Engineer: A tryptophan on a helix stands out in this site, which is otherwise made of strands and loops. The target is a gamma-butyrobetaine hydroxylase-like N-terminal domain-containing protein from Planctomycetia: MALSLDRIEGTTMTPSAINRHDDIKQLQVVWPDGLDVMVSYRQVRLECHCAHCVDEWTGKPLLDPDTVPLDVAIEKLELRGNYAIKISWTDGHDTGLYTWTRLAEITRNDDSSTI

The starting binder is a nanobody: QVQLVESGGGLVQAGGSLRLSCAASGRTSRIDSMGWFRQAPGKEREIVGAIRWSDGSTYYADSVRGRVTISRDYAQNTVYLQMNSLKPEDTAVYYCAATDITGDLDEPFFRLMFYWGQGTQVTVSS

Predicted structure:
Amino acid sequence: MALSLDRIEGTTMTPSAINRHDDIKQLQVVWPDGLDVMVSYRQVRLECHCAHCVDEWTGKPLLDPDTVPLDVAIEKLELRGNYAIKISWTDGHDTGLYTWTRLAEITRNDDSSTI
Amino acid sequence: QVQLVESGGGLVQAGGSLRLSCAASGRTSRIDSMGWFRQAPGKEREIVGAIRWSDGSTYYADSVRGRVTISRDYAQNTVYLQMNSLKPEDTAVYYCAATDITGDLDEPFFRLMFYWGQGTQVTVSS
């Protein structure tokens, strides 16, 4: 709560829209400042930071990208608190919690352009 | 993806009743919840109530408590808002909204209603 308020960069950044485009396997995230980003499901899946995907102590990746199907998709989106969504994936991975901050990091131009 | 069309708005005298309908079409199989919002002139949009599609559980805002009922017709992909004992303060544009994200029916969740109808005007005269 307080951390969100202290980032008054106008950026207690809850998305204005989150749309699943299953036909092309892309997630659309629209932000209040007008940024509208399409990011592949596979990219979002590969950028999961849960304890199964990233070592909590060292920060090293634990997820082998070759284990993530090229056609991975979203089964379910669940709001958690007022700060995140949990994404359940078709590869059976369902521990991935994506905070609004994490979604902003994933959808920023520097990483989303590698699609 | 999902299109929402409201109907049933109009002019009604204070103390009267009105029933709004919202028909959903398109990719409706993923809809988790639908809700009704309203926006009076010069005011921010506010939740009126919501219904969970799967089990019919409901939420109602305190401002309408006891005067409204939300129901669904699962076969027709339609949600209804029955409003009774209408007051001039209920004058607003009423919007239907929907989401394919799940969560508790509470205020943080209502901010994730990303599909919207065009709205229908309700005017309550004294």

How do they meet?

Analyst: The structures are computed, so every effect on binding is an estimate, untested by experiment. Numbering is sequential along each chain. The binder's CDR3 loop dominates: Ile101, Phe109 and Leu112 cover a hydrophobic patch including target Ile18, Leu77, Leu79 and that tryptophan, Trp100. Binder Thr102 forms backbone hydrogen bonds with target Leu77 and Leu79.

Engineer: What comes of changing the binder's phenylalanine 114 to arginine, in CDR3?

Analyst: It is expected to enhance affinity and becomes the baseline, the design later rounds build on. The ring lies against target Ser16, Ala17 and Ile18, whereas arginine meets Asn19 and hydrogen-bonds to the Arg20 backbone. The binder shifts, and its Asp100 loses a salt bridge to Arg20. The new polar fit may outweigh that loss.

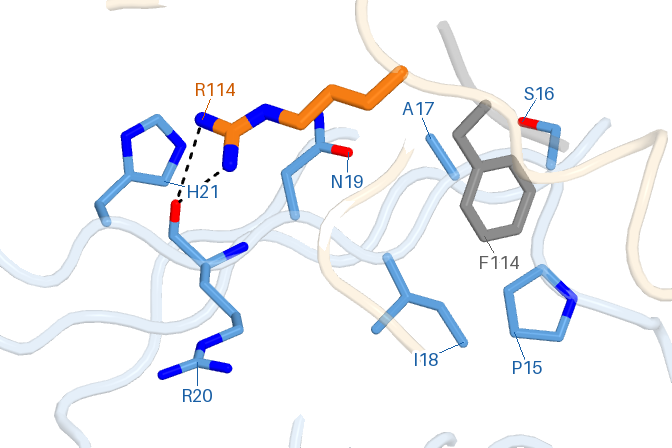
Phenylalanine 114 (gray) to arginine (orange), with target residues Pro15 through His21 in blue. In every panel, a dashed line is a polar contact in that particular model; the text goes by what most predictions agree on, which may be fewer bonds.

Engineer: And threonine 102 to arginine, in the same loop?

Analyst: By the model, binding is far less likely. Threonine fits against target Lys76 and Glu78, but the variant has no reliable placement. A long, positive side chain may sit poorly beside Lys76.

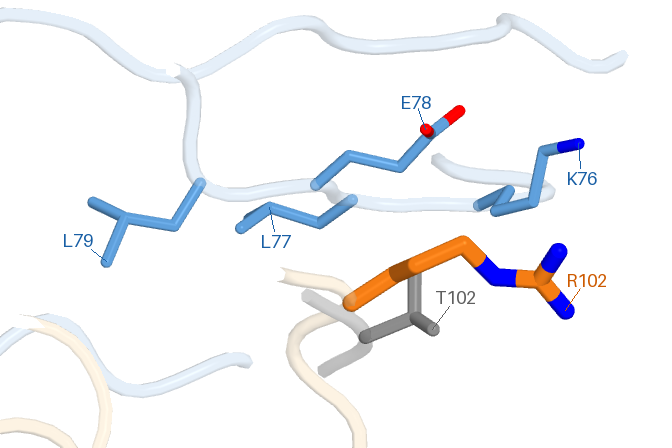
Threonine 102 to arginine, with target Lys76 through Leu79.

Engineer: What about arginine 30 to glutamate in CDR1, with arginine 111 to serine and leucine 112 to valine in CDR3?

Analyst: Predicted affinity drops sharply. In the baseline, Arg30 forms a salt bridge with target Asp22, and Leu112 touches Ala17 and Leu79. Charge reversal and a shorter side chain could undo both, but without a dependable complex the cause stays open.

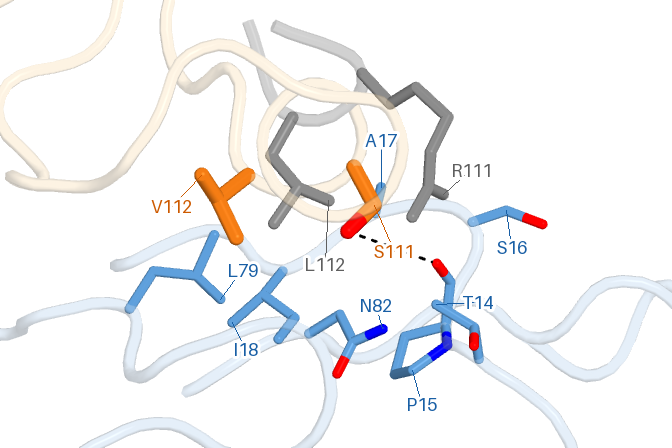
Leucine 112 to valine and arginine 111 to serine, near target Ala17, Leu79 and Asn82.

Engineer: Aspartate 32 to tyrosine, in CDR1?

Analyst: That is expected to reduce affinity greatly. Asp32 has no consistent target partner and the variant's position is uncertain, so the contacts offer no explanation.

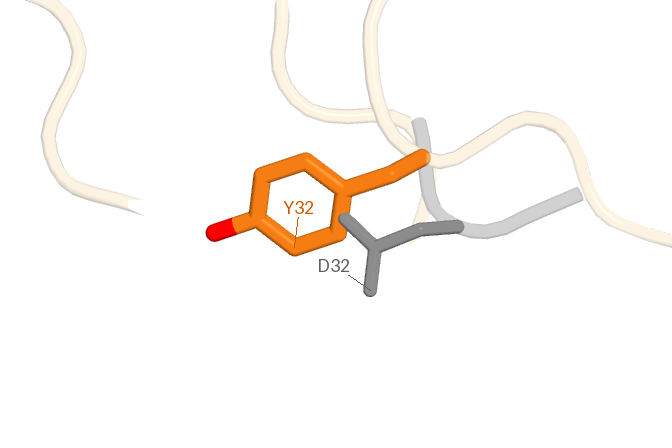
Aspartate 32 to tyrosine, with no target residue close enough to draw.

Engineer: Threonine 102 to methionine, with neighboring glycine 103 to tyrosine?

Analyst: The pair is much less likely to bind, by the model. Gly103 only grazes target Glu78 and Leu79. No trustworthy complex emerges, perhaps because added bulk disturbs the backbone pairing at 102.

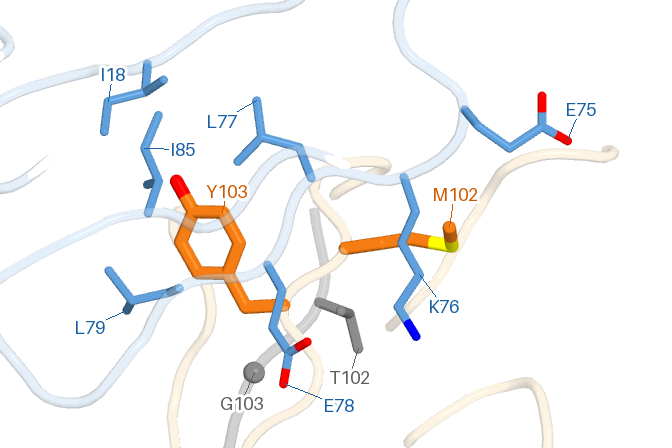
Threonine 102 to methionine and glycine 103 to tyrosine, overlaid on the earlier pose beside target Glu75 through Leu79.

Engineer: Threonine 102 to aspartate, with leucine 112 to phenylalanine?

Analyst: This round is expected to enhance affinity, and both replacements enter the baseline. Asp102 keeps the backbone bonds and adds a salt bridge to target Lys76, despite the negative Glu78 nearby. Phe112 retains target Ala17 and Leu79 while reaching Ile18 and Trp100, and binder Ile101 gains Leu79 and Ile85. Charge pairing and fuller hydrophobic packing may both contribute.

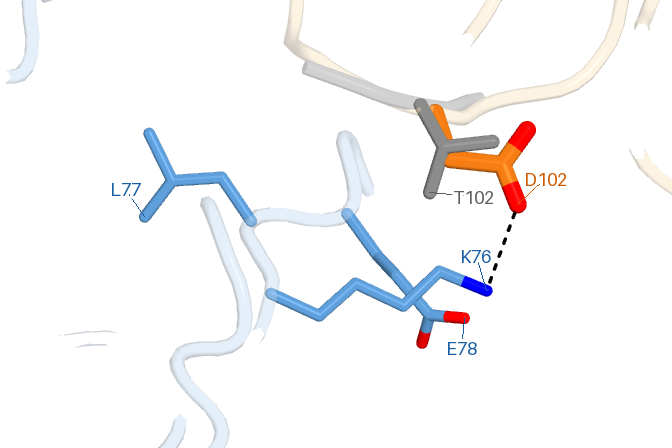
Threonine 102 to aspartate, with target Lys76, Leu77 and Glu78.

Engineer: How about arginine 30 to alanine, isoleucine 101 to valine and phenylalanine 112 to leucine?

Analyst: Modelled affinity falls steeply, and the binder cannot be placed reliably. Alanine cannot form the salt bridge to target Asp22, and the other replacements shrink side chains covering Leu79. Any of these could matter.

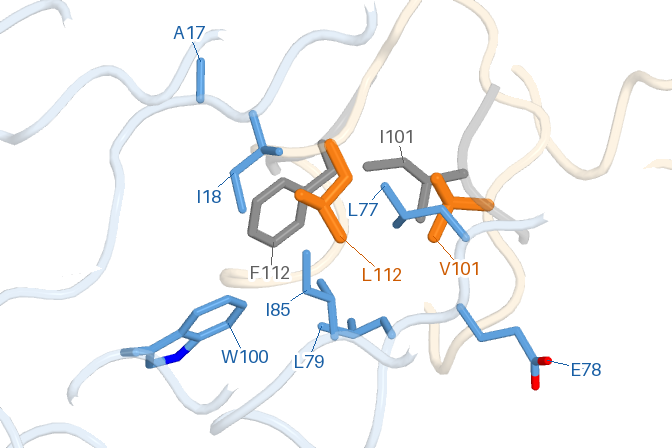
Phenylalanine 112 to leucine and isoleucine 101 to valine, near target Ile18, Leu79, Ile85 and Trp100.

Engineer: Phenylalanine 109 to asparagine, in CDR3?

Analyst: A large reduction in affinity is expected. The ring rests on target Leu79, which asparagine hardly reaches, and binder Ile101 loses Ile85. A small polar amide seems a poor cover for this nonpolar surface.

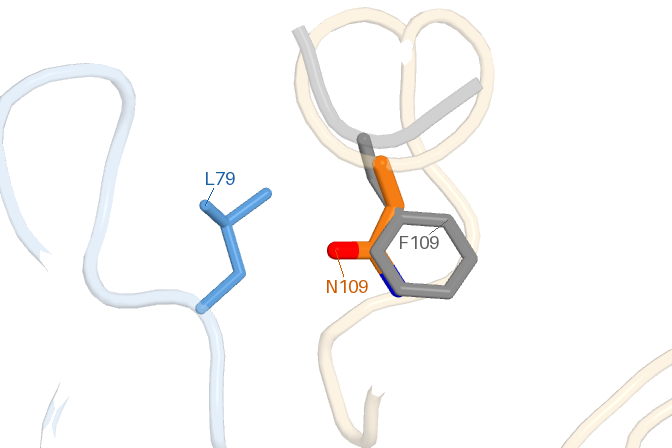
Phenylalanine 109 to asparagine, beside target Leu79.

Engineer: What of arginine 30 to histidine, aspartate 32 to tyrosine and, in CDR3, aspartate 100 to glutamate?

Analyst: The model finds this more likely to bind, making it the baseline. His30 gives up the salt bridge to target Asp22 but nestles against Arg20 with a hydrogen bond, presumably easing repulsion between two arginines. The longer Glu100 also reaches Arg20, and Tyr32 lies against target Lys76. That tyrosine fares badly alone on the earlier baseline, so context appears to matter, and no single replacement earns the credit.

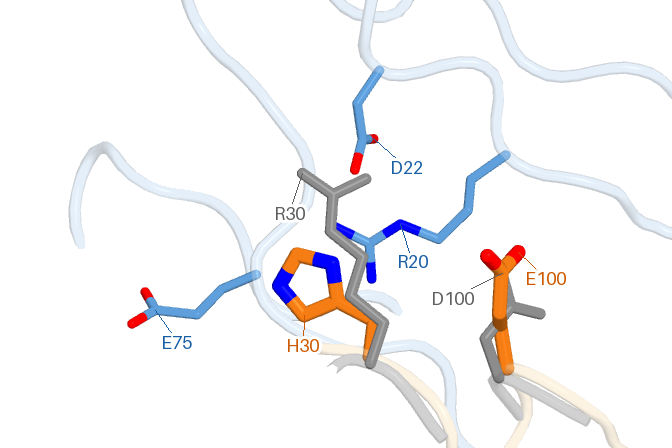
Arginine 30 to histidine and aspartate 100 to glutamate, with target Arg20, Asp22 and Glu75.

Engineer: Glutamate 100 to tyrosine, phenylalanine 112 to valine and arginine 114 to asparagine?

Analyst: Together they are expected to reduce affinity severely. They alter two partners of target Arg20 and remove the ring now spanning Pro15, Ala17, Ile18, Leu79 and Trp100. No credible arrangement remains to show which matters most.

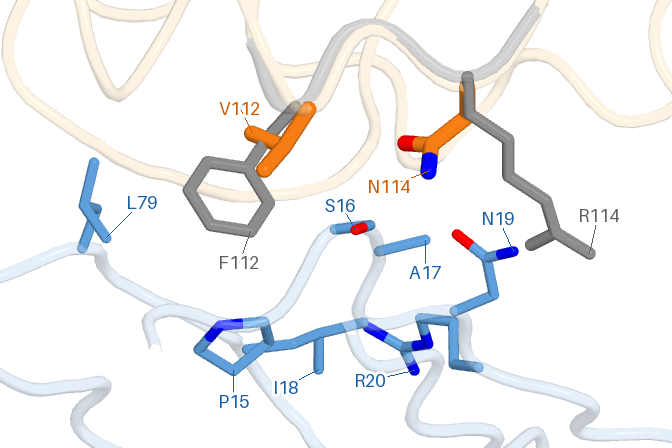
Phenylalanine 112 to valine and arginine 114 to asparagine, overlaid on the earlier pose near target Pro15 through Arg20.

Engineer: What does returning aspartate 102 to threonine do?

Analyst: It lowers predicted affinity. The backbone bonds survive, but the salt bridge to target Lys76 goes, as does binder Glu100's contact with Arg20. This isolates aspartate's benefit, which probably comes from its charge.

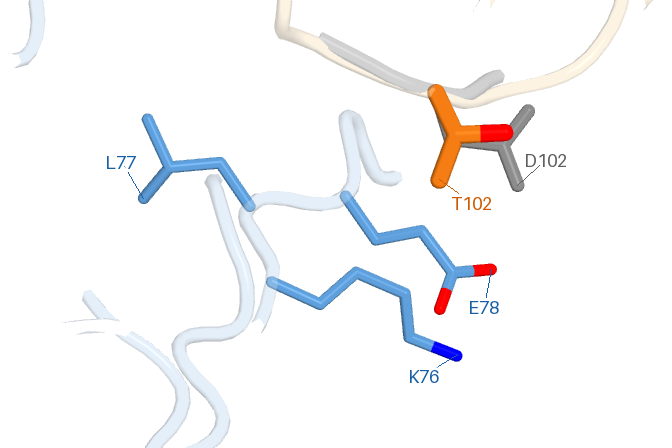
Aspartate 102 to threonine, with target Lys76, Leu77 and Glu78.

Engineer: Aspartate 102 to serine, proline 108 to threonine and phenylalanine 112 to proline, all in CDR3?

Analyst: Binding becomes far less likely in the model, which settles on no clear complex. The replacements remove the charge facing target Lys76, the proline against Asn82 and the ring reaching Trp100. Moving a proline may also reshape the loop.

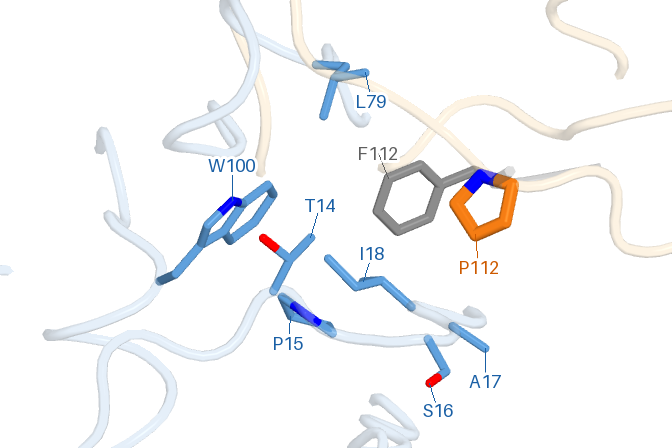
Phenylalanine 112 to proline, overlaid on the earlier pose near target Ile18, Leu79 and Trp100.

Engineer: Glycine 103 to leucine, aspartate 106 to asparagine and arginine 114 to glutamine?

Analyst: Expected affinity is much lower. Position 103 still only brushes target Leu79, and 106 has no steady partner either way. Gln114 hydrogen-bonds to target Asn19 instead of the Arg20 backbone. Packing elsewhere is both gained and lost, so the contacts explain the drop only partly.

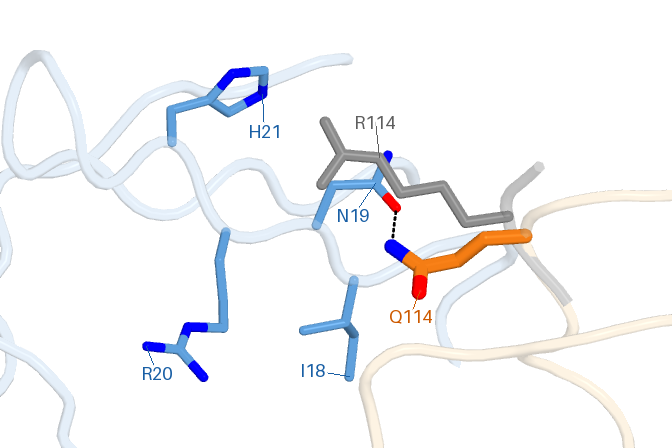
Arginine 114 to glutamine, with target Ile18 through His21.

Engineer: Isoleucine 101 to lysine, with arginine 114 to glutamate?

Analyst: This is far less likely to bind, by the model. Lys101 bonds to the target's Ile18 backbone but loses Leu79 and Ile85, while Glu114 loses the Arg20 backbone bond. Binder Phe112 also parts from Trp100. A charge in the hydrophobic patch is plausibly costly, and glutamate cannot donate hydrogen bonds as arginine does.

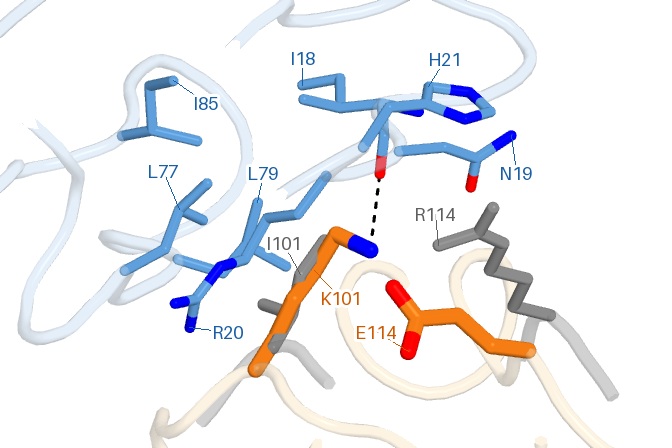
Isoleucine 101 to lysine and arginine 114 to glutamate, near target Ile18, Arg20, Leu79 and Ile85.

Engineer: Aspartate 102 to asparagine, with arginine 111 to lysine?

Analyst: These are expected to reduce affinity. Neutral Asn102 keeps the backbone pairing but loses target Lys76. Arg111 hydrogen-bonds to target Asn82 in this baseline, whereas lysine merely skims Ser16. Each conservative replacement thus removes a polar link.

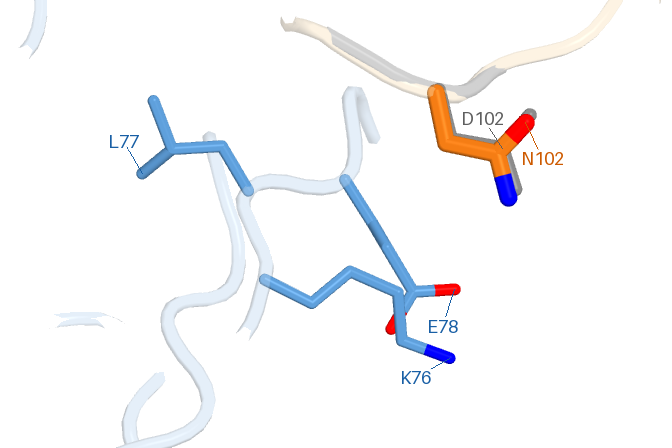
Aspartate 102 to asparagine, with target Lys76, Leu77 and Glu78.

Engineer: Glycine 103 to arginine, with arginine 111 to threonine?

Analyst: The prediction is a large loss of affinity, with no dependable placement. Threonine may be too short to reach target Asn82, and the loop may need glycine's flexibility near Leu79.

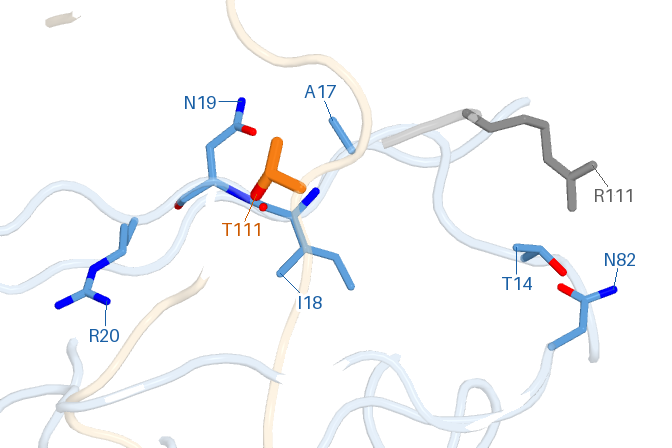
Arginine 111 to threonine, overlaid on the earlier pose near target Ala17, Ile18 and Asn82.

Engineer: Aspartate 102 to valine, with phenylalanine 112 to asparagine?

Analyst: The model makes binding much less likely and leaves the complex unresolved. A nonpolar residue would face target Lys76 and a polar one the hydrophobic patch, probably mismatching both.

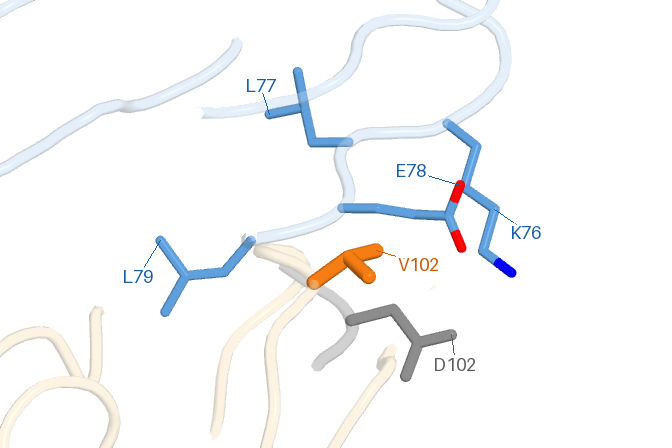
Aspartate 102 to valine, overlaid on the earlier pose beside target Lys76 through Leu79.

Engineer: Which design comes out best overall?

Analyst: The baseline from the ninth round, predicted to be far more likely to bind than the start. It carries His30, Tyr32, Glu100, Asp102, Phe112 and Arg114: QVQLVESGGGLVQAGGSLRLSCAASGRTSHIYSMGWFRQAPGKEREIVGAIRWSDGSTYYADSVRGRVTISRDYAQNTVYLQMNSLKPEDTAVYYCAATEIDGDLDEPFFRFMRYWGQGTQVTVSS

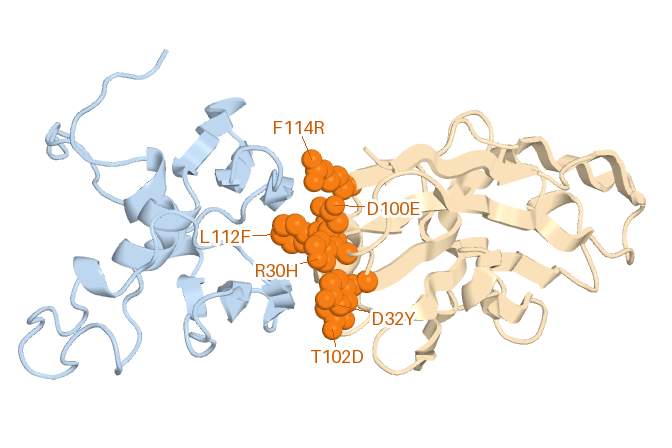
The final complex, with the target pale blue, the binder pale orange and changed side chains as orange spheres.

Engineer: So what does this target want from a binder?

Analyst: The predictions favor large hydrophobic side chains around target Leu79: isoleucine at binder 101 and phenylalanine at 109 and 112. Aspartate at 102 suits the target strand, combining backbone pairing with a salt bridge to Lys76. Around that core, they favor arginine at 114 for the target's Arg20 backbone and, less certainly, Arg111 for Asn82, with His30 and Glu100 against Arg20 and Tyr32 against Lys76 as a set.

Single replacements support 102, 109 and 114, while the rest relies on combinations. The predictions disfavor designs that shrink the hydrophobic core or make it polar, remove the negative charge at 102, or put bulk in place of Gly103.